Designing a minibinder against a BrxA/BrxB family bacilliredoxin

Target, a bacilliredoxin from Acidobacteriota: MSNYPENMVTPMRQELVQAGFMELMNSQQVEQALNQKGLTLLVVNSVCGCAAAGARPGVLHALKEGLKFDHLATVFAGMEKEATSKAREYFEGVSPTSPQAAILENGQLKFLMQRPDFLGRSPEEIASTLKKAYQDLARG

Starting binder, 68 residues: HNMSKKQKKKALEFIEEYTKEFFKELKKVEKEAKNAKSKKEKRLVETDFDAVFLKLEFNVMMAILKNQ

The binder meets the target with its second helix. Toward one end of the site, binder R43, L44, E46, T47 and D50 face a helical stretch of the target that includes T84, S85, R88 and E89, together with the loop carrying P96, T97 and S98. Farther along, binder A51, L54, K55 and F58 meet target N3, Y4, M8, V47 and C48, and binder E57 pairs with target R115.

All structures and binding effects here are computational predictions, with no experimental measurements behind them. Each variant makes one replacement in the binder and is compared with the parent, the best design up to that point.

Variant 1. E57Y ranks far worse than the starting design. In the parent, the glutamate on the binder's second helix forms a salt bridge with target R115. Tyrosine exchanges that negative charge for a bulky, neutral ring, and the variant cannot be placed on the target with confidence. Loss of the charge pair is a likely cause, although the ring may also fit poorly. The parent keeps E57.

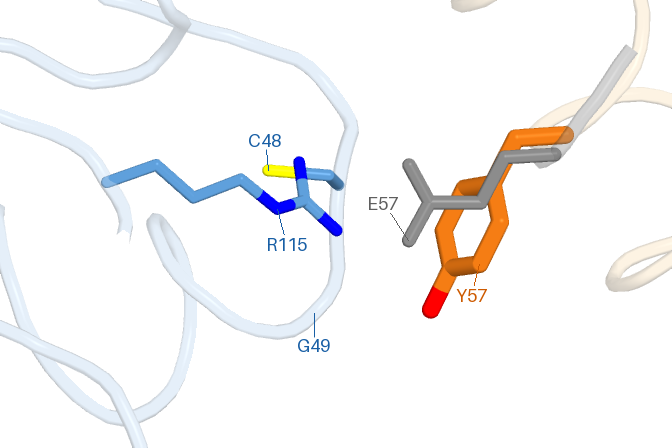
E57Y laid onto the parent's pose near target C48, G49 and R115, with the old side chain in gray, the new one in orange and target residues in blue. Here and below, any dashes link polar atoms that lie close in one sampled model; some don't hold up in repeat predictions, and the text doesn't count them.

Variant 2. D48E is expected to enhance affinity. The aspartate only grazes target K81, and the glutamate makes no consistent contact with the target in this model, so the contacts do not explain the gain. In general, glutamate carries the same charge on a longer arm and is more favorable in a helix, and either property could help. This variant becomes the parent.

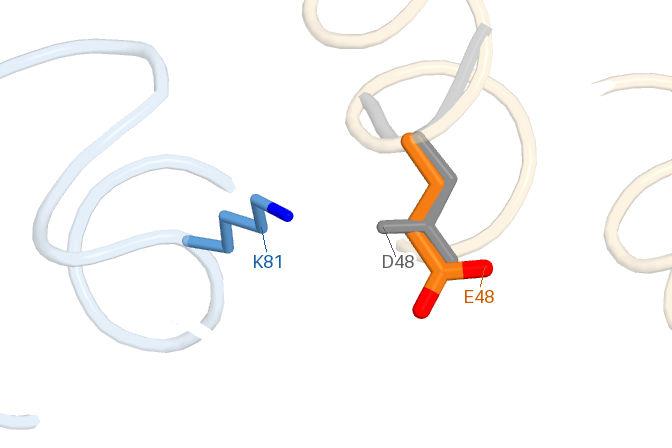
D48E beside target K81.

Variant 3. R43S ranks better. The arginine lies against target S85, R88 and E89 and hydrogen bonds to the backbone of R88, F91 and V94. Serine gives these up and makes a hydrogen bond to the backbone of target S85. Meanwhile binder K39, one helical turn away, comes to rest against target E89 and bonds to its backbone. A small residue may let this end of the helix settle more comfortably, which would explain how a residue with less reach can rank higher. S43 is carried forward along with E48.

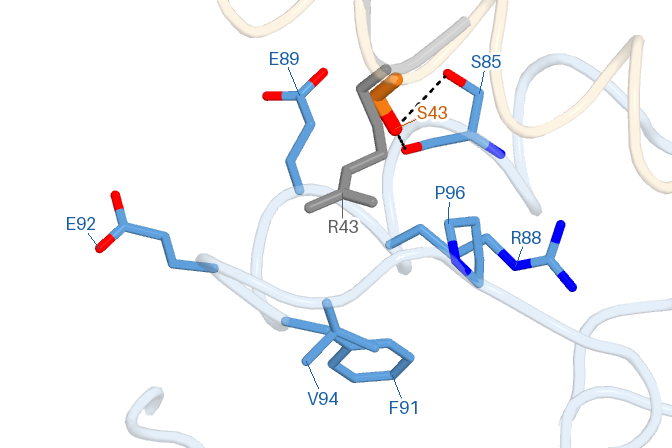
R43S with target S85, R88, E89, F91, V94 and neighboring residues.

Variant 4. A51M is expected to reduce affinity sharply. The alanine lightly brushes target N3, G78 and K81. Methionine presses against G78 and K81, and a backbone hydrogen bond links the position to N3. New contacts also appear between binder L44 and target K81, and between binder L54 and target Y4 and A77. The added contacts do not account for the decline, but the larger side chain may force the helix into a less favorable seat. Alanine stays.

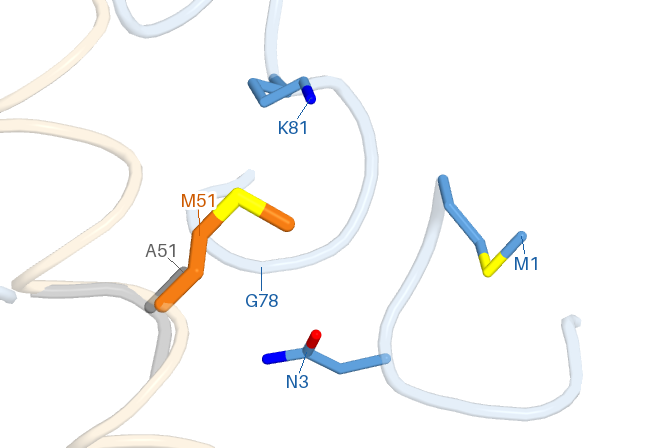
A51M among target M1, N3, G78 and K81.

Variant 5. With A11L, the design ranks about the same as the parent. Position 11 belongs to the binder's first helix, and neither alanine nor leucine has a persistent contact with the target. A neutral result is consistent with a position away from the interface, and the replacement is not retained.

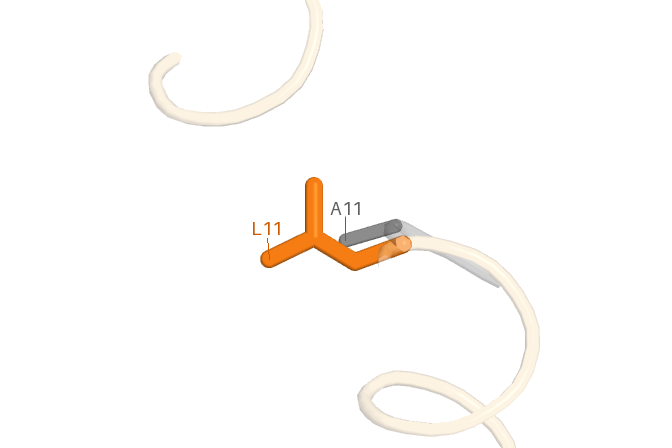
A11L, with no target residue near enough to be drawn.

Variant 6. K40N ranks much worse. The lysine has only a glancing contact with target E89, and the asparagine has no lasting contact at all. The neighboring binder K39 also loses its hydrogen bond to the E89 backbone. These are small changes for so large an effect. Possibly the positive charge is useful near the acidic E89, or asparagine, a poor helix former, unsettles this end of the helix. The parent is unchanged.

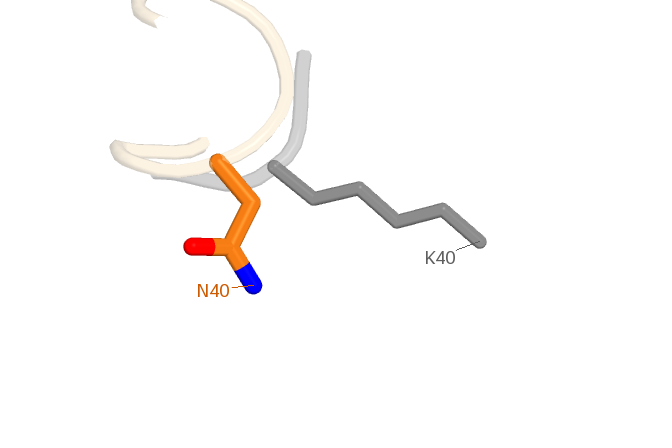
K40N with the parent binder laid onto the variant's pose and no target residue near enough to be drawn.

Variant 7. A large reduction in affinity is expected for D50T. The aspartate forms a salt bridge with target R88, lies against T97 and hydrogen bonds to S98. Threonine is uncharged and branches close to the backbone, so it is poorly equipped to reproduce this network. The prediction yields no reliable bound arrangement, which suggests that the carboxylate helps anchor the helix. D50 is kept.

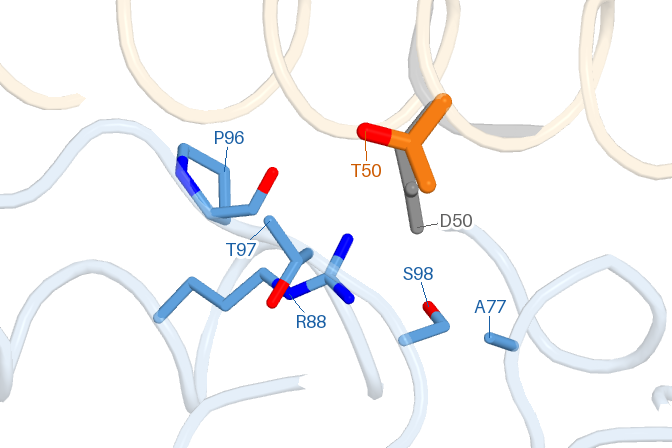
D50T laid onto the parent's pose near target R88, P96, T97 and S98.

Variant 8. K39W ranks far below the parent. The lysine hydrogen bonds to the backbone of target E89, lies along E89 and E92, and forms a salt bridge with E92. Of these interactions, tryptophan preserves only the packing against E89. Binder S43 loses its bond to target S85, and binder K40 comes near target K86, a charge of the same sign. Contacts gained by binder A51 and K55 with target N3 and Y4 do not compensate. This acidic edge of the site appears to suit a flexible cation better than an aromatic ring, and K39 remains.

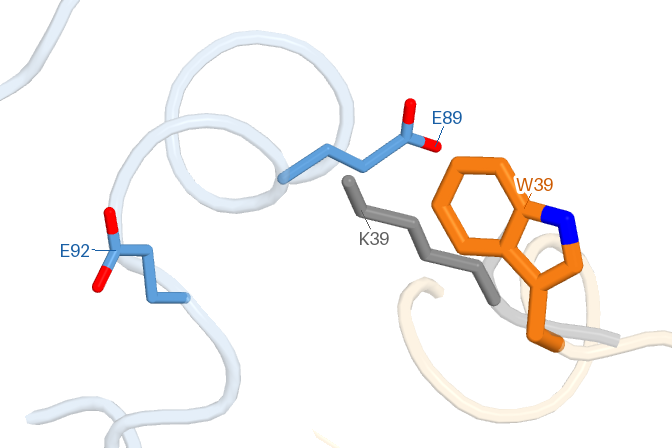
K39W next to target E89 and E92.

Variant 9. L54V is expected to enhance affinity. Leucine rests against target C48 and S98, whereas the shorter valine makes only light contact with Y4, S46, V47, C48, S98 and R115. No strong new interaction explains the improvement. One reasonable inference is that space is limited here, and that a compact hydrophobic residue occupies it without holding the helix away from the target. The new parent carries R43S+D48E+L54V.

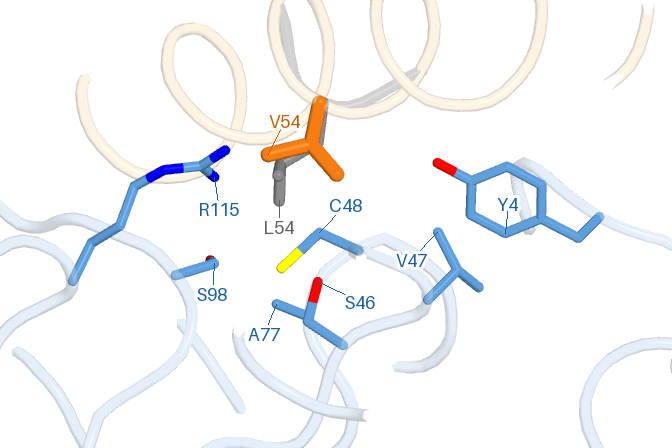
L54V surrounded by target Y4, S46, V47, C48, S98 and R115.

Variant 10. L44R ranks far worse. The parent's leucine sits against target S85, while the arginine variant has no dependable placement on the target. Arginine puts a long, positively charged side chain in place of a hydrophobic one, in the vicinity of target K81. Repulsion and the loss of nonpolar packing are both plausible causes. Leucine is retained.

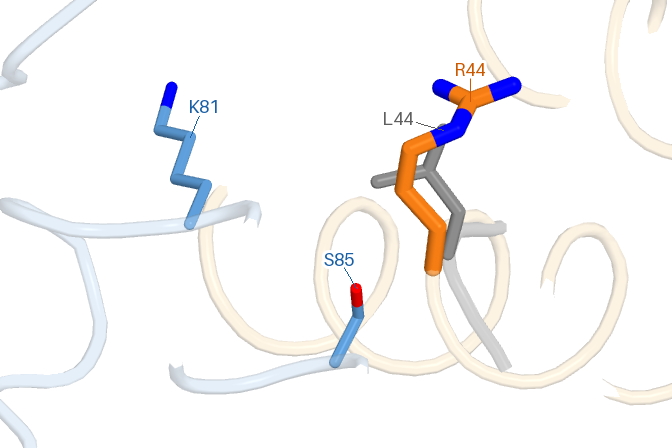
L44R laid onto the parent's pose near target K81 and S85.

Variant 11. E46K is expected to reduce affinity greatly. The binder's glutamate lies against target P96, and with lysine the position of the binder becomes uncertain. No salt bridge to the target is lost, so the parent's contacts offer little explanation. The reversed charge may be unwelcome near target R88, or it may disturb the balance of charges along the binder's own helix. E46 stays in the parent.

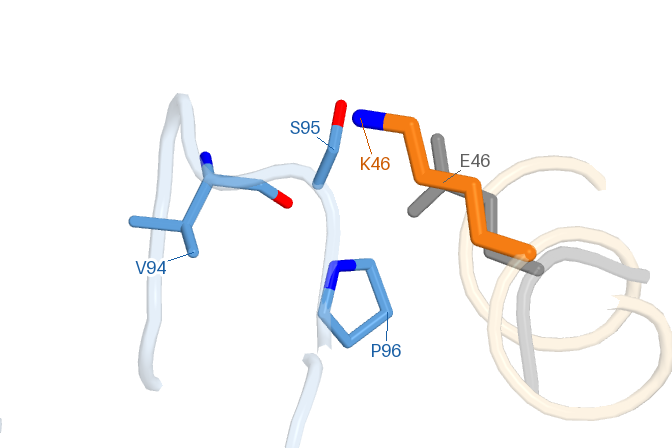
E46K laid onto the parent's pose near target V94, S95 and P96.

Variant 12. D50E leaves the ranking essentially unchanged. Like aspartate, glutamate forms the salt bridge with target R88, touches T97 and hydrogen bonds to both the side chain and the backbone of S98. It adds contact with P96, while binder K39 loses its bond to the backbone of target E89. Set beside D50T, this suggests that the carboxylate matters more than the exact length of the side chain. With no gain, the parent keeps aspartate.

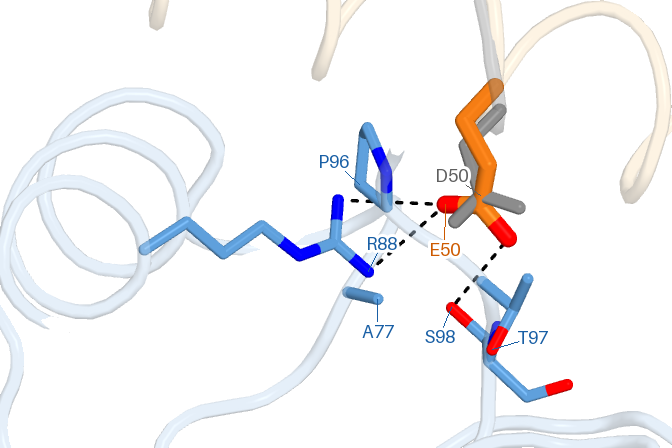
D50E with target R88, P96, T97 and S98.

Variant 13. L44I is expected to have little effect on affinity. Isoleucine touches target S85 more lightly than leucine does, but it has the same size and hydrophobic character. Given the result with arginine, position 44 seems to care more about the class of side chain than about its branching. The replacement is not adopted.

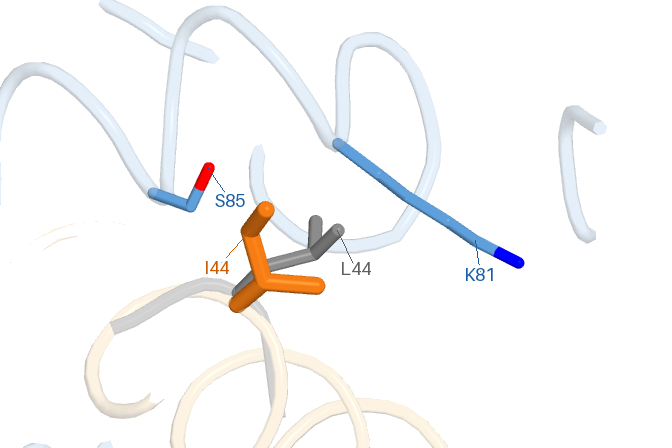
L44I beside target K81 and S85.

Variant 14. E46I ranks worse than the parent. Isoleucine still contacts target P96, as glutamate does, but binder K39 loses its hydrogen bond to the backbone of target E89. That bond also disappears with D50E at no evident cost, so it is unlikely to be the whole explanation. A branched, nonpolar residue may be less suited to this position than a flexible polar one. Glutamate is kept.

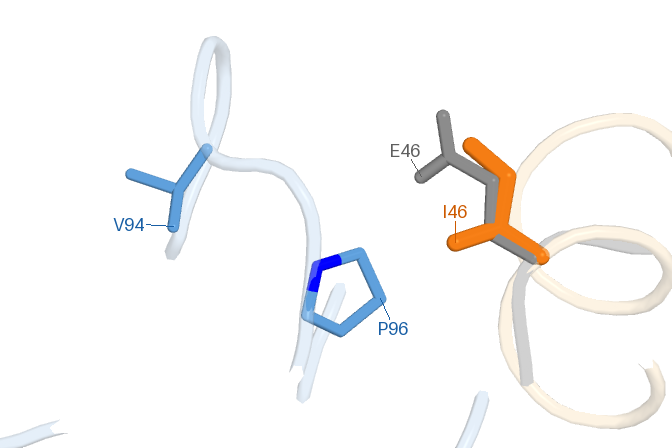
E46I near target V94 and P96.

Variant 15. V54M is expected to reduce affinity. Valine's light contacts around target Y4, V47, C48 and their neighbors give way to methionine packing against S98. Both leucine and methionine thus rank below valine, which supports the inference that this spot prefers a short side chain. V54 remains.

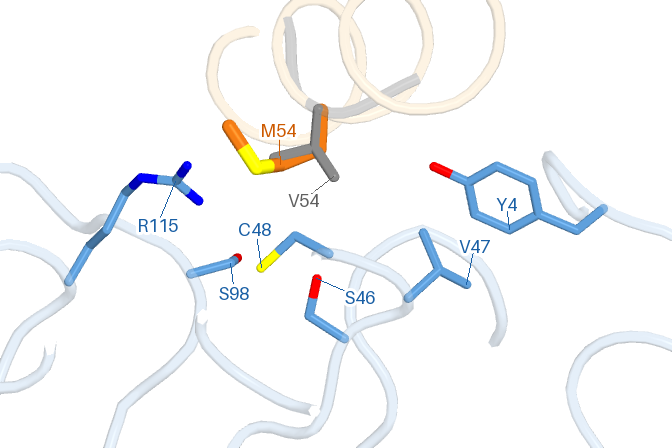
V54M among target Y4, S46, V47, C48, S98 and R115.

Variant 16. K55Y ranks much worse. The lysine runs alongside target N3 and Y4, with a backbone hydrogen bond connecting it to Y4. With tyrosine, the model does not settle on a trustworthy complex. A rigid ring may fit against the target's N-terminal segment less well than a slender, flexible chain, though the lost charge could also contribute. The parent retains K55.

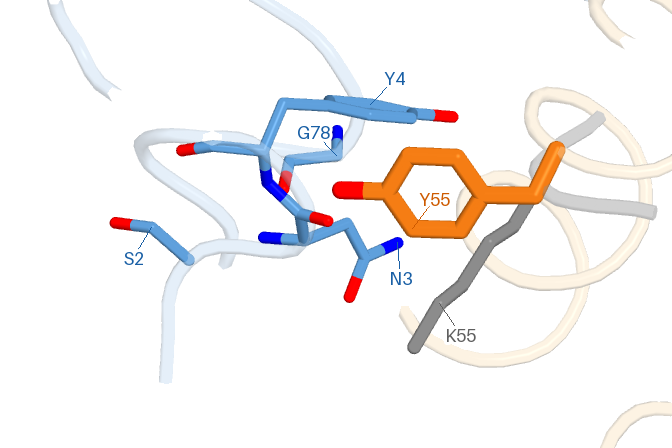
K55Y laid onto the parent's pose near target S2, N3, Y4 and G78.

Variant 17. For E46Q, expected affinity is about the same as the parent's. Glutamine preserves both the shape of glutamate and its contact with target P96. A negative charge therefore seems unnecessary at binder position 46. Together with the lysine and isoleucine results, this points to a preference for a polar side chain that is not positive. The parent is unchanged.

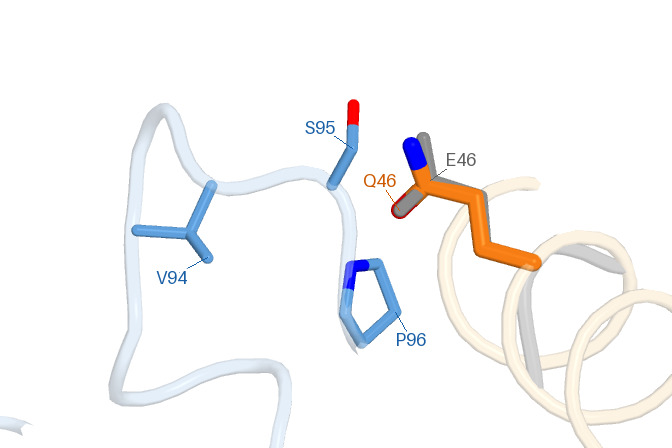
E46Q beside target V94, S95 and P96.

Variant 18. E48Q ranks far worse. Although binder E48 had no consistent partner when first introduced, in the present parent it lies against target K81 and forms a salt bridge with it. Glutamine has nearly the same shape but no charge, and the variant's binding mode is left unresolved. The same exchange that is neutral at position 46 is costly here, most likely because this glutamate has a charged partner. E48 is kept.

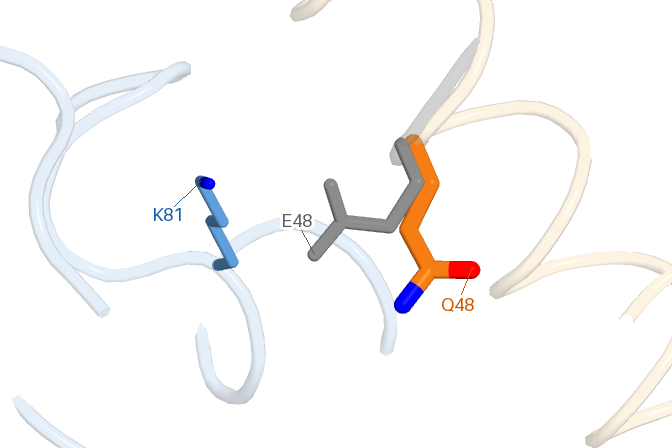
E48Q laid onto the parent's pose beside target K81.

Variant 19. E57L is expected to reduce affinity severely. Leucine cannot replace the glutamate's salt bridge with target R115, and no well-defined complex is predicted. Since an aliphatic and an aromatic replacement fare similarly, the missing carboxylate is the simplest common explanation. The parent keeps E57.

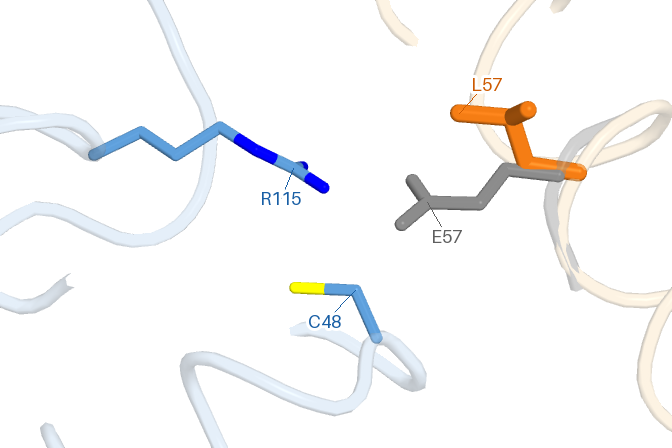
E57L laid onto the parent's pose near target C48 and R115.

The best design overall is R43S+D48E+L54V. It ranks far better than the starting binder, and its interface is predicted with confidence.

Final binder: HNMSKKQKKKALEFIEEYTKEFFKELKKVEKEAKNAKSKKEKSLVETEFDAVFVKLEFNVMMAILKNQ

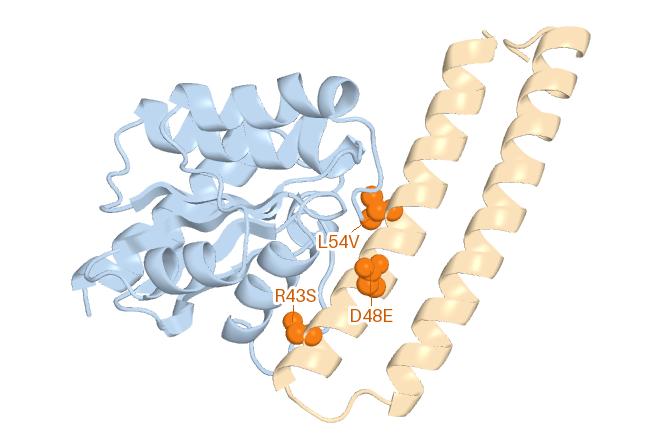
The whole final complex, with the target in pale blue, the binder in pale orange and the side chains that differ from the start as orange spheres.

For this target, the predictions favor a helix that presents acidic side chains to the basic residues of the site. Binder E48 pairs with target K81, D50 with R88, and E57 with R115, and every uncharged replacement tried at these positions ranks far worse. Position 48 prefers glutamate to aspartate, while position 50, which also hydrogen bonds to target S98, accepts either. At the acidic edge formed by target E89 and E92, the predictions favor keeping lysine at binder positions 39 and 40.

Between these charges, compact residues are favored: serine at binder position 43, alanine at 51 and valine at 54. Position 44 takes leucine or isoleucine against target S85, position 46 takes glutamate or glutamine against target P96, and K55 lies along target N3 and Y4. Binder T47, which meets target T84, S85 and R88, and F58, which meets Y4, M8 and V47, also carry the modelled interface, but neither is varied here. The predictions argue against positive charge at 44 or 46, isoleucine at 46, the aromatic rings tried at 39, 55 and 57, and longer side chains at 51 or 54, even where these add contacts.